Scientist: The target is a YdhG-like domain-containing protein from Spirochaetota.

Its sequence is: MATDKNFTDIDEYIAGCAPELRGRLVELRRFIQELVPEATEAINYRLPTFRLNGDLVYFAAFKNHTGFYPLPEAIETFKDELAGYTMGKGSIQFPHDQPLPFDLIAKLVRHRVAENLAKPAKRERRKPD

The starting minibinder, 69 residues long, is: MKELMEEISEVEGEAVLVFFEFFLDLVGDESDAAKEAYKMLMKKVKSPKIKKDVKEIYEKYLKKLAASQ

The two are predicted to dock like this:
């Protein structure tokens, strides 16, 4: 299981997860890569990260759920469809005893893409190294 | 855990909400760690809107913690 260890990339992160979780995480990563082929990957503050004109979405593996982080506006926009999941202001928990809801993940990610591409002045507010 | 929280305290903007919720999920029932993270963020975050959200996230965490006891 991934913890607070400082991994260098998403390949290393997934390899550090419990064996039974690796397939699920590979599947999630591949889905987002195919959905947004222009996005790049990083690890930001221990979180696997996709970037497109700034941070796009994050994910993490926990013992009993996958954390998905599409930021607050995407969650608010789709809150009715997300009502069956545990949600925070910027986070969603996808239990490991259920399949990943890829139709819903696609909606969240596409919303984030539209937000990032519409806000040039805010794309760099993360860490513009 | 302490190192991670110090790194998260440097996050700017709404992303701090993501990383605070990630941290709370990571620490679970370790309420002392959650409290220290909350105090650190409330000192460092300057935006009133983001401070309000951090407070709401922490209050929700405390309610969940109390309900699990």
């Amino acid at each position: 299981m991934a913890t607070d260890k400082n991994f260098t990339d998403i390949d290393e992160y997934i390899a550090g997860c419990a064996p039974e979780l690796r397939g699920r995480l590979v599947e999630l990563r591949r889905f987002i890569q195919e959905l947004v082929p222009e996005a790049t990957e990083a690890i930001n503050y221990r979180l696997p990260t996709f970037r497109l004109n700034g941070d796009l979405v994050y994910f993490a593996a926990f013992k009993n759920h996958t954390g998905f982080y599409p930021l607050p506006e995407a969650i608010e926009t789709f809150k009715d469809e997300l009502a069956g999941y545990t949600m925070g202001k910027g986070s969603i928990q996808f239990p490991h005893d259920q399949p990943l809801p890829f139709d819903l993940i696609a909606k969240l990610v596409r919303h984030r893409v539209a937000e990032n591409l519409a806000k040039p002045a805010k794309r760099e507010r993360r860490k513009p190294d | 855990m302490k190192e991670l929280m110090e790194e998260i305290s440097e996050v700017e903007g709404e992303a701090v909400l993501v990383f605070f919720e990630f941290f709370l999920d990571l620490v679970g029932d370790e309420s002392d760690a959650a409290k220290e993270a909350y105090k650190m963020l409330m000192k460092k975050v300057k935006s009133p809107k983001i401070k309000k959200d951090v407070k709401e996230i922490y209050e929700k965490y405390l309610k969940k913690l109390a309900a699990s006891q």

Where do they meet?

Colleague: The site spans target strands carrying Leu47, Tyr58, His65 and Tyr69, and loops carrying Tyr45, Phe62 and Gly88 through Ser91. The binder lays helix 2 across it, flanked by helices 1 and 4. All structures and binding outcomes here are computed, not measured. Each design makes one swap in the baseline, the best binder so far.

Scientist: Binder Asp25, on helix 2, rests against target Phe62. Does Asp25→Glu outperform the starting design at binding?

Colleague: Yes, it is predicted to, and it becomes the baseline. Glu25 keeps that contact and adds hydrogen bonds to target His65 and Gln93. Its extra methylene probably brings the carboxylate within their reach.

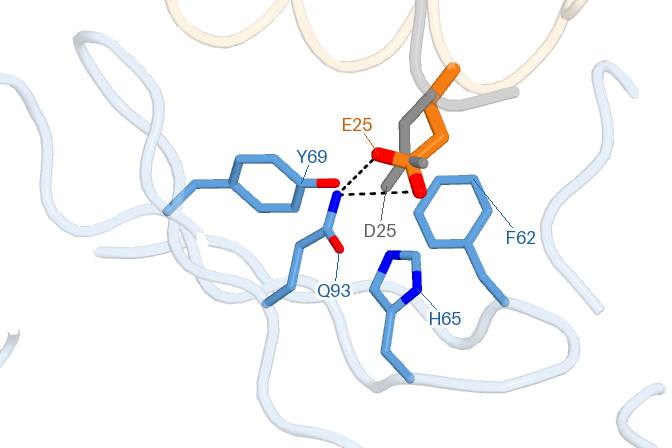
Asp25→Glu near target Phe62, His65 and Gln93, with the old side chain gray, the new one orange and target residues blue. Dashes in these pictures mark polar contacts in a single prediction; a bond that most other predictions lack is treated as absent in the text.

Scientist: Val18, on binder helix 2, sits against target Tyr58, Tyr69, Leu71 and Gly90. Would Val18→Ser hurt the grip?

Colleague: Yes, it would weaken predicted binding. Serine hydrogen-bonds to the target's Gly90 backbone but loses Tyr58 and Leu71. The new bond apparently cannot repay the lost hydrophobic packing.

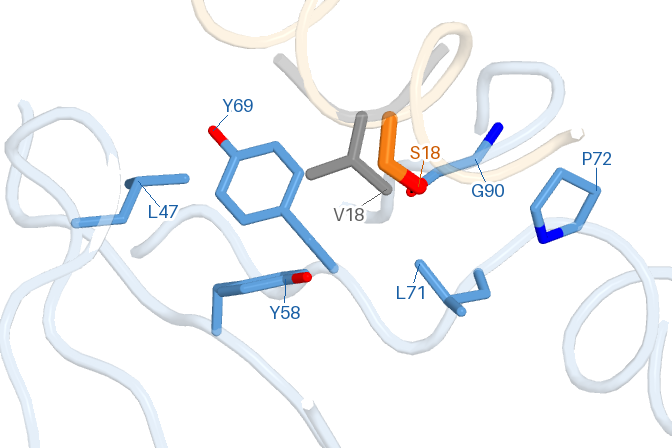
Val18→Ser among target Tyr58, Tyr69, Leu71 and Gly90.

Scientist: Binder Glu21, also on helix 2, meets the target's Gly88 loop, hydrogen-bonding to the backbone of Lys89, Gly90 and Ser91 and to the Ser91 side chain. Would Glu21→Gln tighten or loosen the grip?

Colleague: Loosen it greatly, by prediction. Only the bonds to the target's Lys89 backbone and Ser91 side chain survive. A neutral amide probably cannot match a carboxylate at accepting bonds from several backbone NH groups.

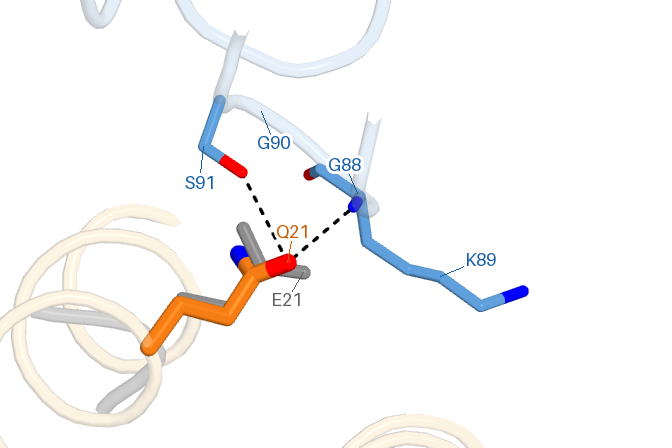
Glu21→Gln at the target loop from Gly88 to Ser91.

Scientist: Binder Glu25 touches target Phe62 and bonds to His65 and Gln93. What is the expected outcome of Glu25→Tyr against the baseline?

Colleague: Likely much impaired. The design has no reliable modelled pose, so its contacts are unknown. A bulky ring may be unable to replace glutamate among those polar partners.

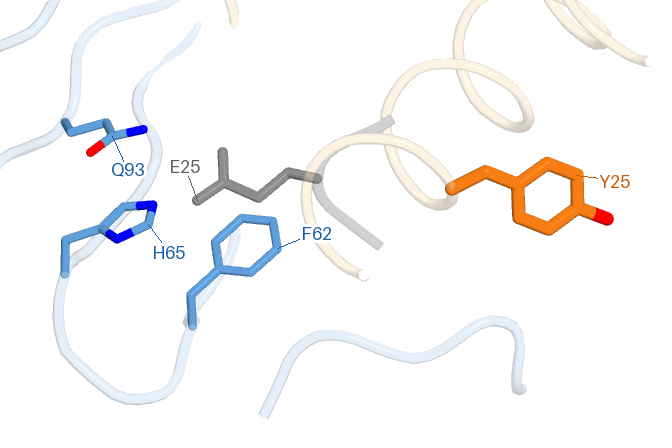
Glu25→Tyr laid onto the earlier design's pose, near target Phe62, His65 and Gln93.

Scientist: Phe22, on binder helix 2, nestles among target Arg46, Leu47, Ala60, Phe62 and Tyr69. Suppose Phe22→Asn is introduced. What happens to binding?

Colleague: It is expected to weaken. Asparagine bonds to the target's Tyr45 backbone but keeps only Leu47 of the old partners. A small polar group probably leaves this largely hydrophobic patch underfilled.

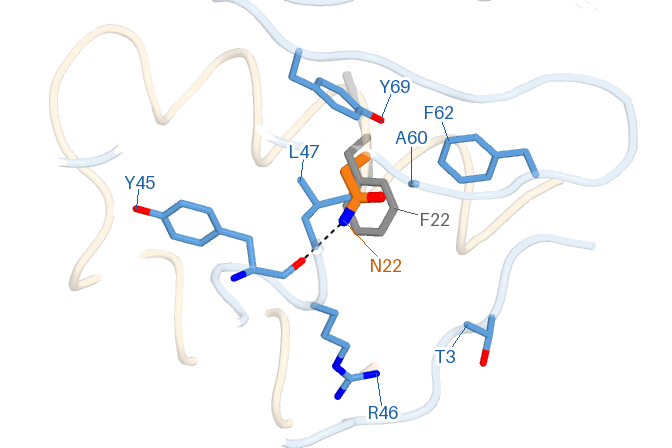
Phe22→Asn among target Tyr45, Leu47, Phe62 and Tyr69.

Scientist: Back to binder Glu21, bonded to target Lys89, Gly90 and Ser91. Does Glu21→Asn outperform the baseline?

Colleague: No, it is predicted to fall far short. Asparagine merely touches target Ser91, and binder Glu25 also loses its bond to target His65. Asparagine seems to lack both the reach and the charge for this loop.

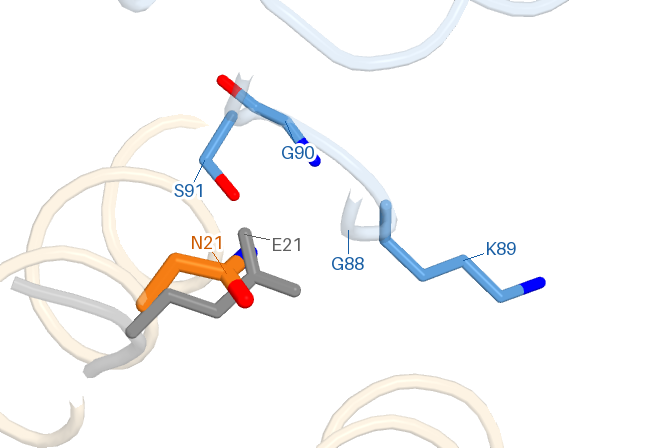
Glu21→Asn beside target Lys89, Gly90 and Ser91.

Scientist: Would Glu21→Thr, replacing that same loop-bonded glutamate, hurt the binder's grip?

Colleague: Yes, modelled binding drops sharply. Threonine only grazes target Ser91. It can form hydrogen bonds, but is probably too short to make them here.

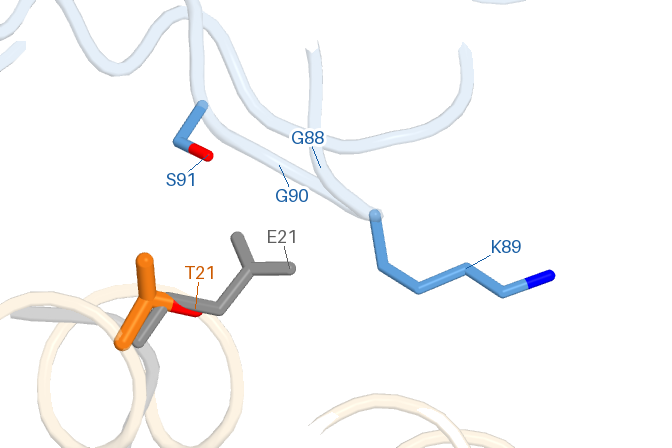
Glu21→Thr facing target Gly88 through Ser91.

Scientist: Phe19, on binder helix 2, lies against target Tyr45, Leu47 and Tyr58. Would Phe19→Met tighten or loosen the grip?

Colleague: Neither, by prediction, so Phe19 stays. Methionine reaches the same three residues, suggesting that a flexible hydrophobic chain can stand in for the ring.

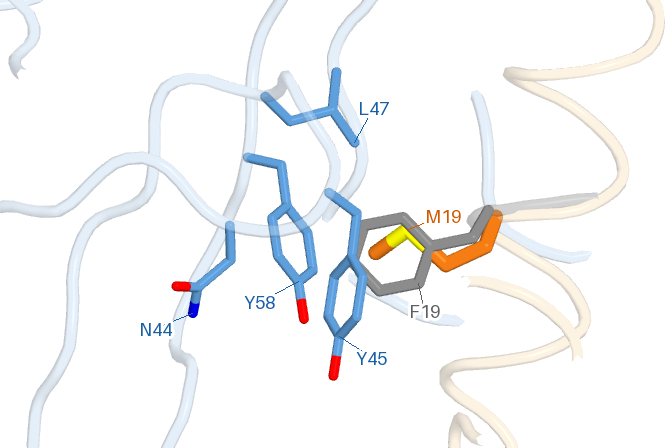
Phe19→Met near target Tyr45, Leu47 and Tyr58.

Scientist: Binder Val18 contacts target Tyr58, Tyr69, Leu71 and Gly90. Give me the expected outcome of Val18→Trp.

Colleague: Likely impaired relative to the baseline. Tryptophan loses target Tyr69 and picks up target Pro72, which binder Glu14 stops touching. Taken with serine, this suggests a spot suited to a compact hydrophobic group.

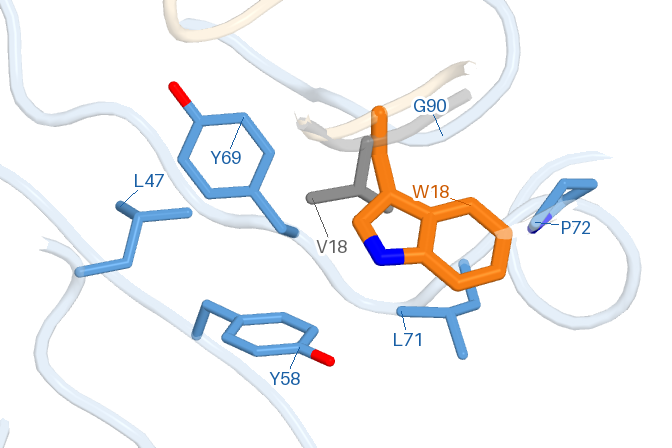
Val18→Trp among target Tyr58, Tyr69, Leu71 and Pro72.

Scientist: Ala15, on binder helix 2, just brushes target Tyr58 and Leu71. Suppose the binder takes Ala15→Lys. What happens?

Colleague: Binding is expected to improve, and Lys15 joins Glu25 in the baseline. Lysine forms a salt bridge with target Asp55. The gain probably comes from carrying a positive charge to an acid that alanine cannot reach.

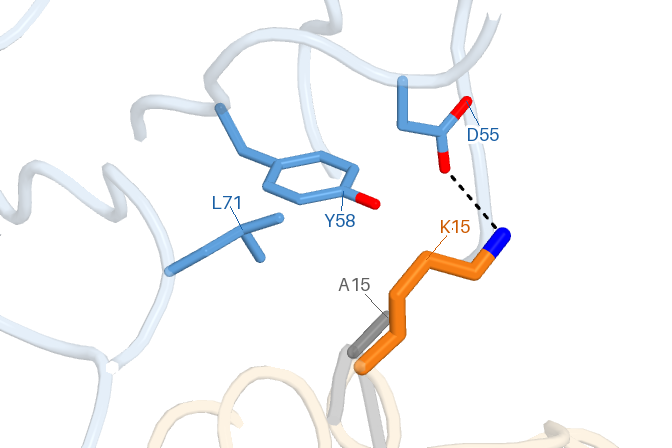
Ala15→Lys near target Asp55, Tyr58 and Leu71.

Scientist: Binder Glu21 both lies along and bonds to the target's Gly88 loop. Does Glu21→Leu outperform the new baseline?

Colleague: No, its computed binding is far worse. Leucine touches target Gly88 through Ser91 but makes no hydrogen bonds there. Covering the loop seems a poor substitute for satisfying its polar groups.

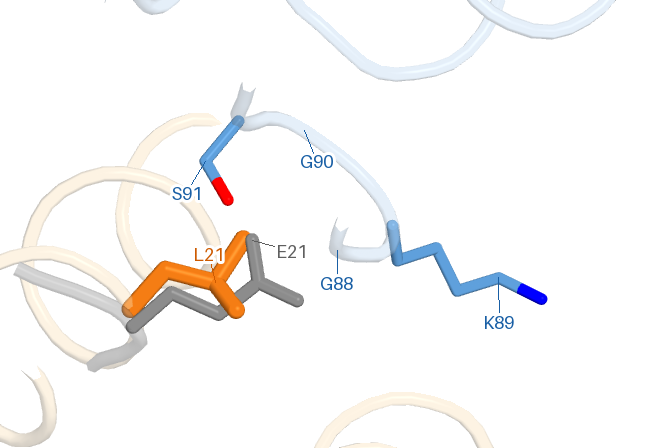
Glu21→Leu alongside target Gly88 through Ser91.

Scientist: Binder Phe22 has target Arg46, Leu47, Ala60, Phe62 and Tyr69 around it. Would Phe22→Tyr hurt the grip?

Colleague: Yes, it is predicted to weaken it. Tyrosine keeps all those partners except Arg46. Its hydroxyl may be costly to bury, which fits asparagine's poor showing here.

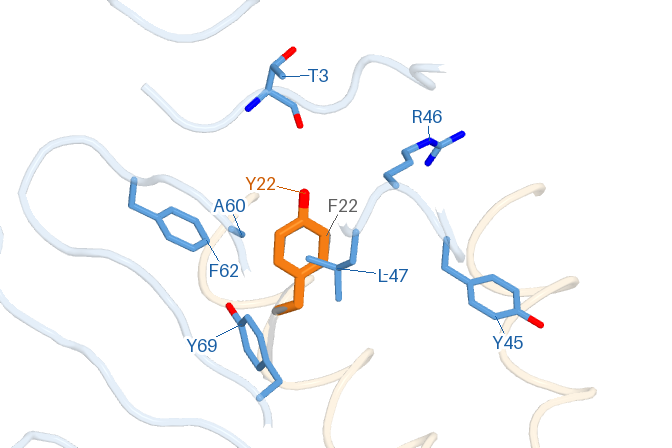
Phe22→Tyr among target Arg46, Leu47, Ala60, Phe62 and Tyr69.

Scientist: In this baseline, binder Phe19 touches target Asn44, Tyr45, Leu47 and Tyr58. Would Phe19→Tyr tighten or loosen the hold?

Colleague: Neither is expected, and the baseline stands. Tyrosine keeps all four partners, so this position seems to tolerate a hydroxyl. Binder Glu7 loses its salt bridge to target Arg46, with no evident net cost.

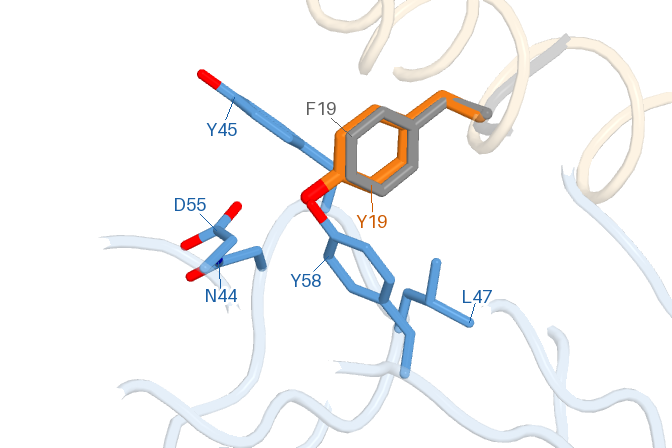
Phe19→Tyr near target Asn44, Tyr45, Leu47 and Tyr58.

Scientist: Binder Glu25 now bonds to target Tyr69 as well as His65 and Gln93, and still touches Phe62. What is expected of Glu25→Gln?

Colleague: Likely weaker binding than the baseline. Glutamine keeps target Phe62 and the Tyr69 bond but loses the other two bonds. Since its length matches glutamate's, the carboxylate itself appears to matter.

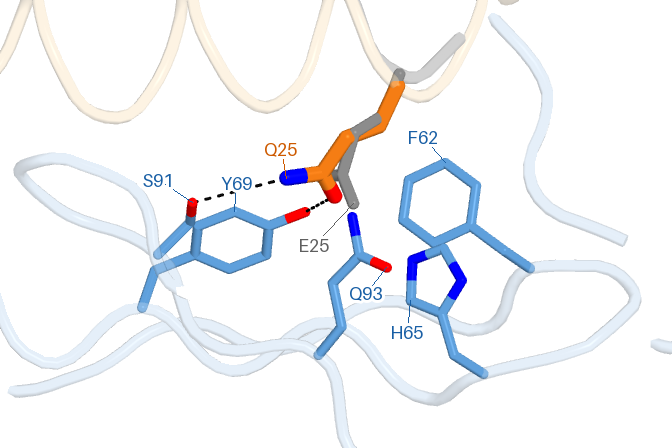
Glu25→Gln beside target Phe62, His65, Tyr69 and Gln93.

Scientist: Suppose Phe19→Leu replaces the binder ring that meets target Asn44, Tyr45, Leu47 and Tyr58. What happens to binding?

Colleague: It is predicted to improve, so Leu19 enters the baseline. Leucine touches only target Tyr45. Elsewhere, binder Glu3 gains a salt bridge to target Arg46 and binder Val18 reaches target Pro72, while binder Lys15 and Phe22 lose some packing. These mixed changes do not clearly explain the gain.

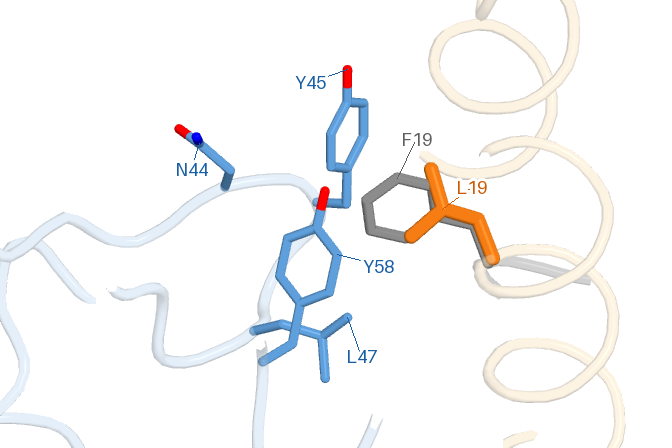
Phe19→Leu next to target Asn44, Tyr45, Leu47 and Tyr58.

Scientist: Asp53, on binder helix 4, forms a salt bridge with target Lys89. Does Asp53→Pro outperform the baseline?

Colleague: No, they are predicted to perform alike, so Asp53 stays. Proline touches target Lys89 without the bridge. Binder Glu56 also pairs with that lysine, which may make the aspartate dispensable.

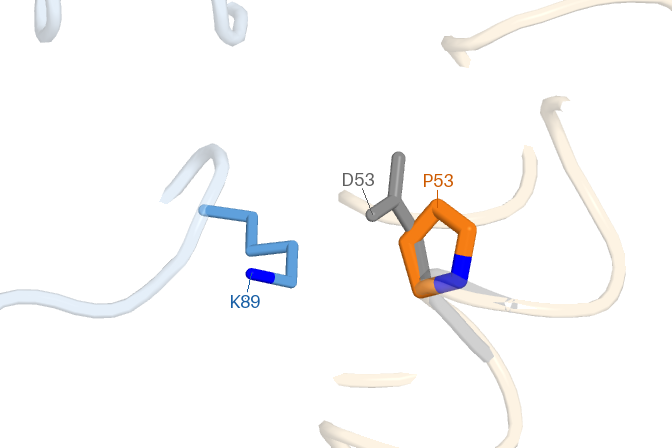
Asp53→Pro beside target Lys89.

Scientist: Binder Glu25 still bonds to target His65, Tyr69 and Gln93. Would Glu25→Arg hurt the grip?

Colleague: Yes, predicted binding weakens severely. Arginine rests against target Phe62 and His65 but makes none of the three bonds, and binder helix 1 loses the Glu3 salt bridge. A long, positive hydrogen-bond donor probably mismatches a site that suits an acceptor.

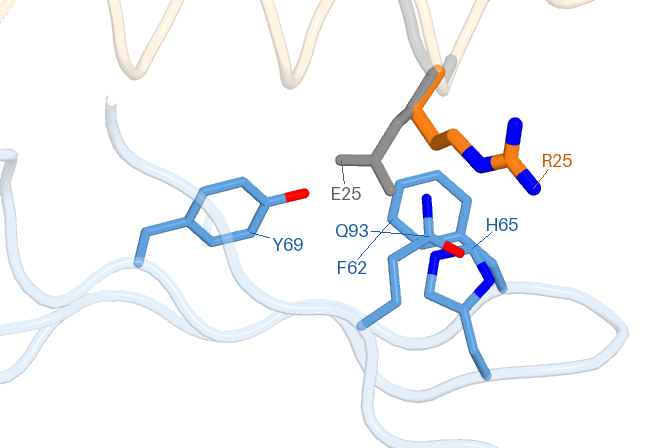
Glu25→Arg near target Phe62, His65, Tyr69 and Gln93.

Scientist: Which design is best overall?

Colleague: The one carrying Asp25→Glu, Ala15→Lys and Phe19→Leu. It is predicted to bind far better than the start, with a confidently modelled interface.

Its sequence is: MKELMEEISEVEGEKVLVLFEFFLELVGDESDAAKEAYKMLMKKVKSPKIKKDVKEIYEKYLKKLAASQ

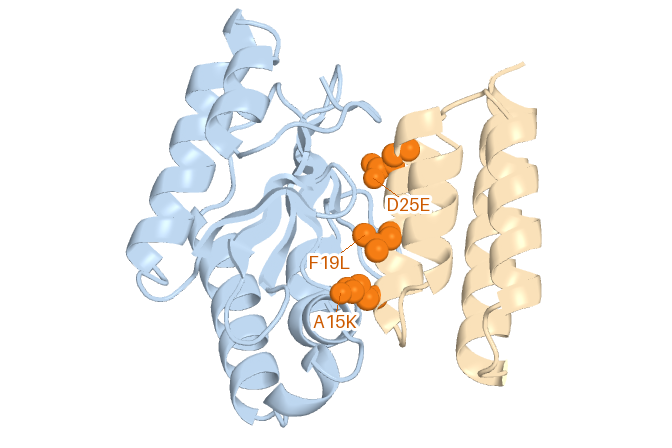
The final complex, with the target pale blue, the binder pale orange and side chains that differ from the start as orange spheres.

Scientist: So what does this target want from a binder?

Colleague: The predictions favor two glutamates on helix 2 beside a hydrophobic center. Binder Glu21 holds the target's loop from Lys89 to Ser91, and every replacement tried costs heavily. Binder Glu25 reaches target His65, Tyr69 and Gln93, where a shorter acid or a neutral amide does worse, and tyrosine or arginine far worse.

In the binder's center, they favor compact valine at 18 over serine or tryptophan, and phenylalanine at 22 over more polar side chains. Position 19 accepts several hydrophobic residues, with leucine the best tried despite touching less of the target. Lysine at 15 adds a useful charge pair with target Asp55, whereas the bridge from binder Asp53 seems optional. Above all, the predictions favor keeping both glutamates and avoiding trades of central hydrophobic packing for an isolated hydrogen bond.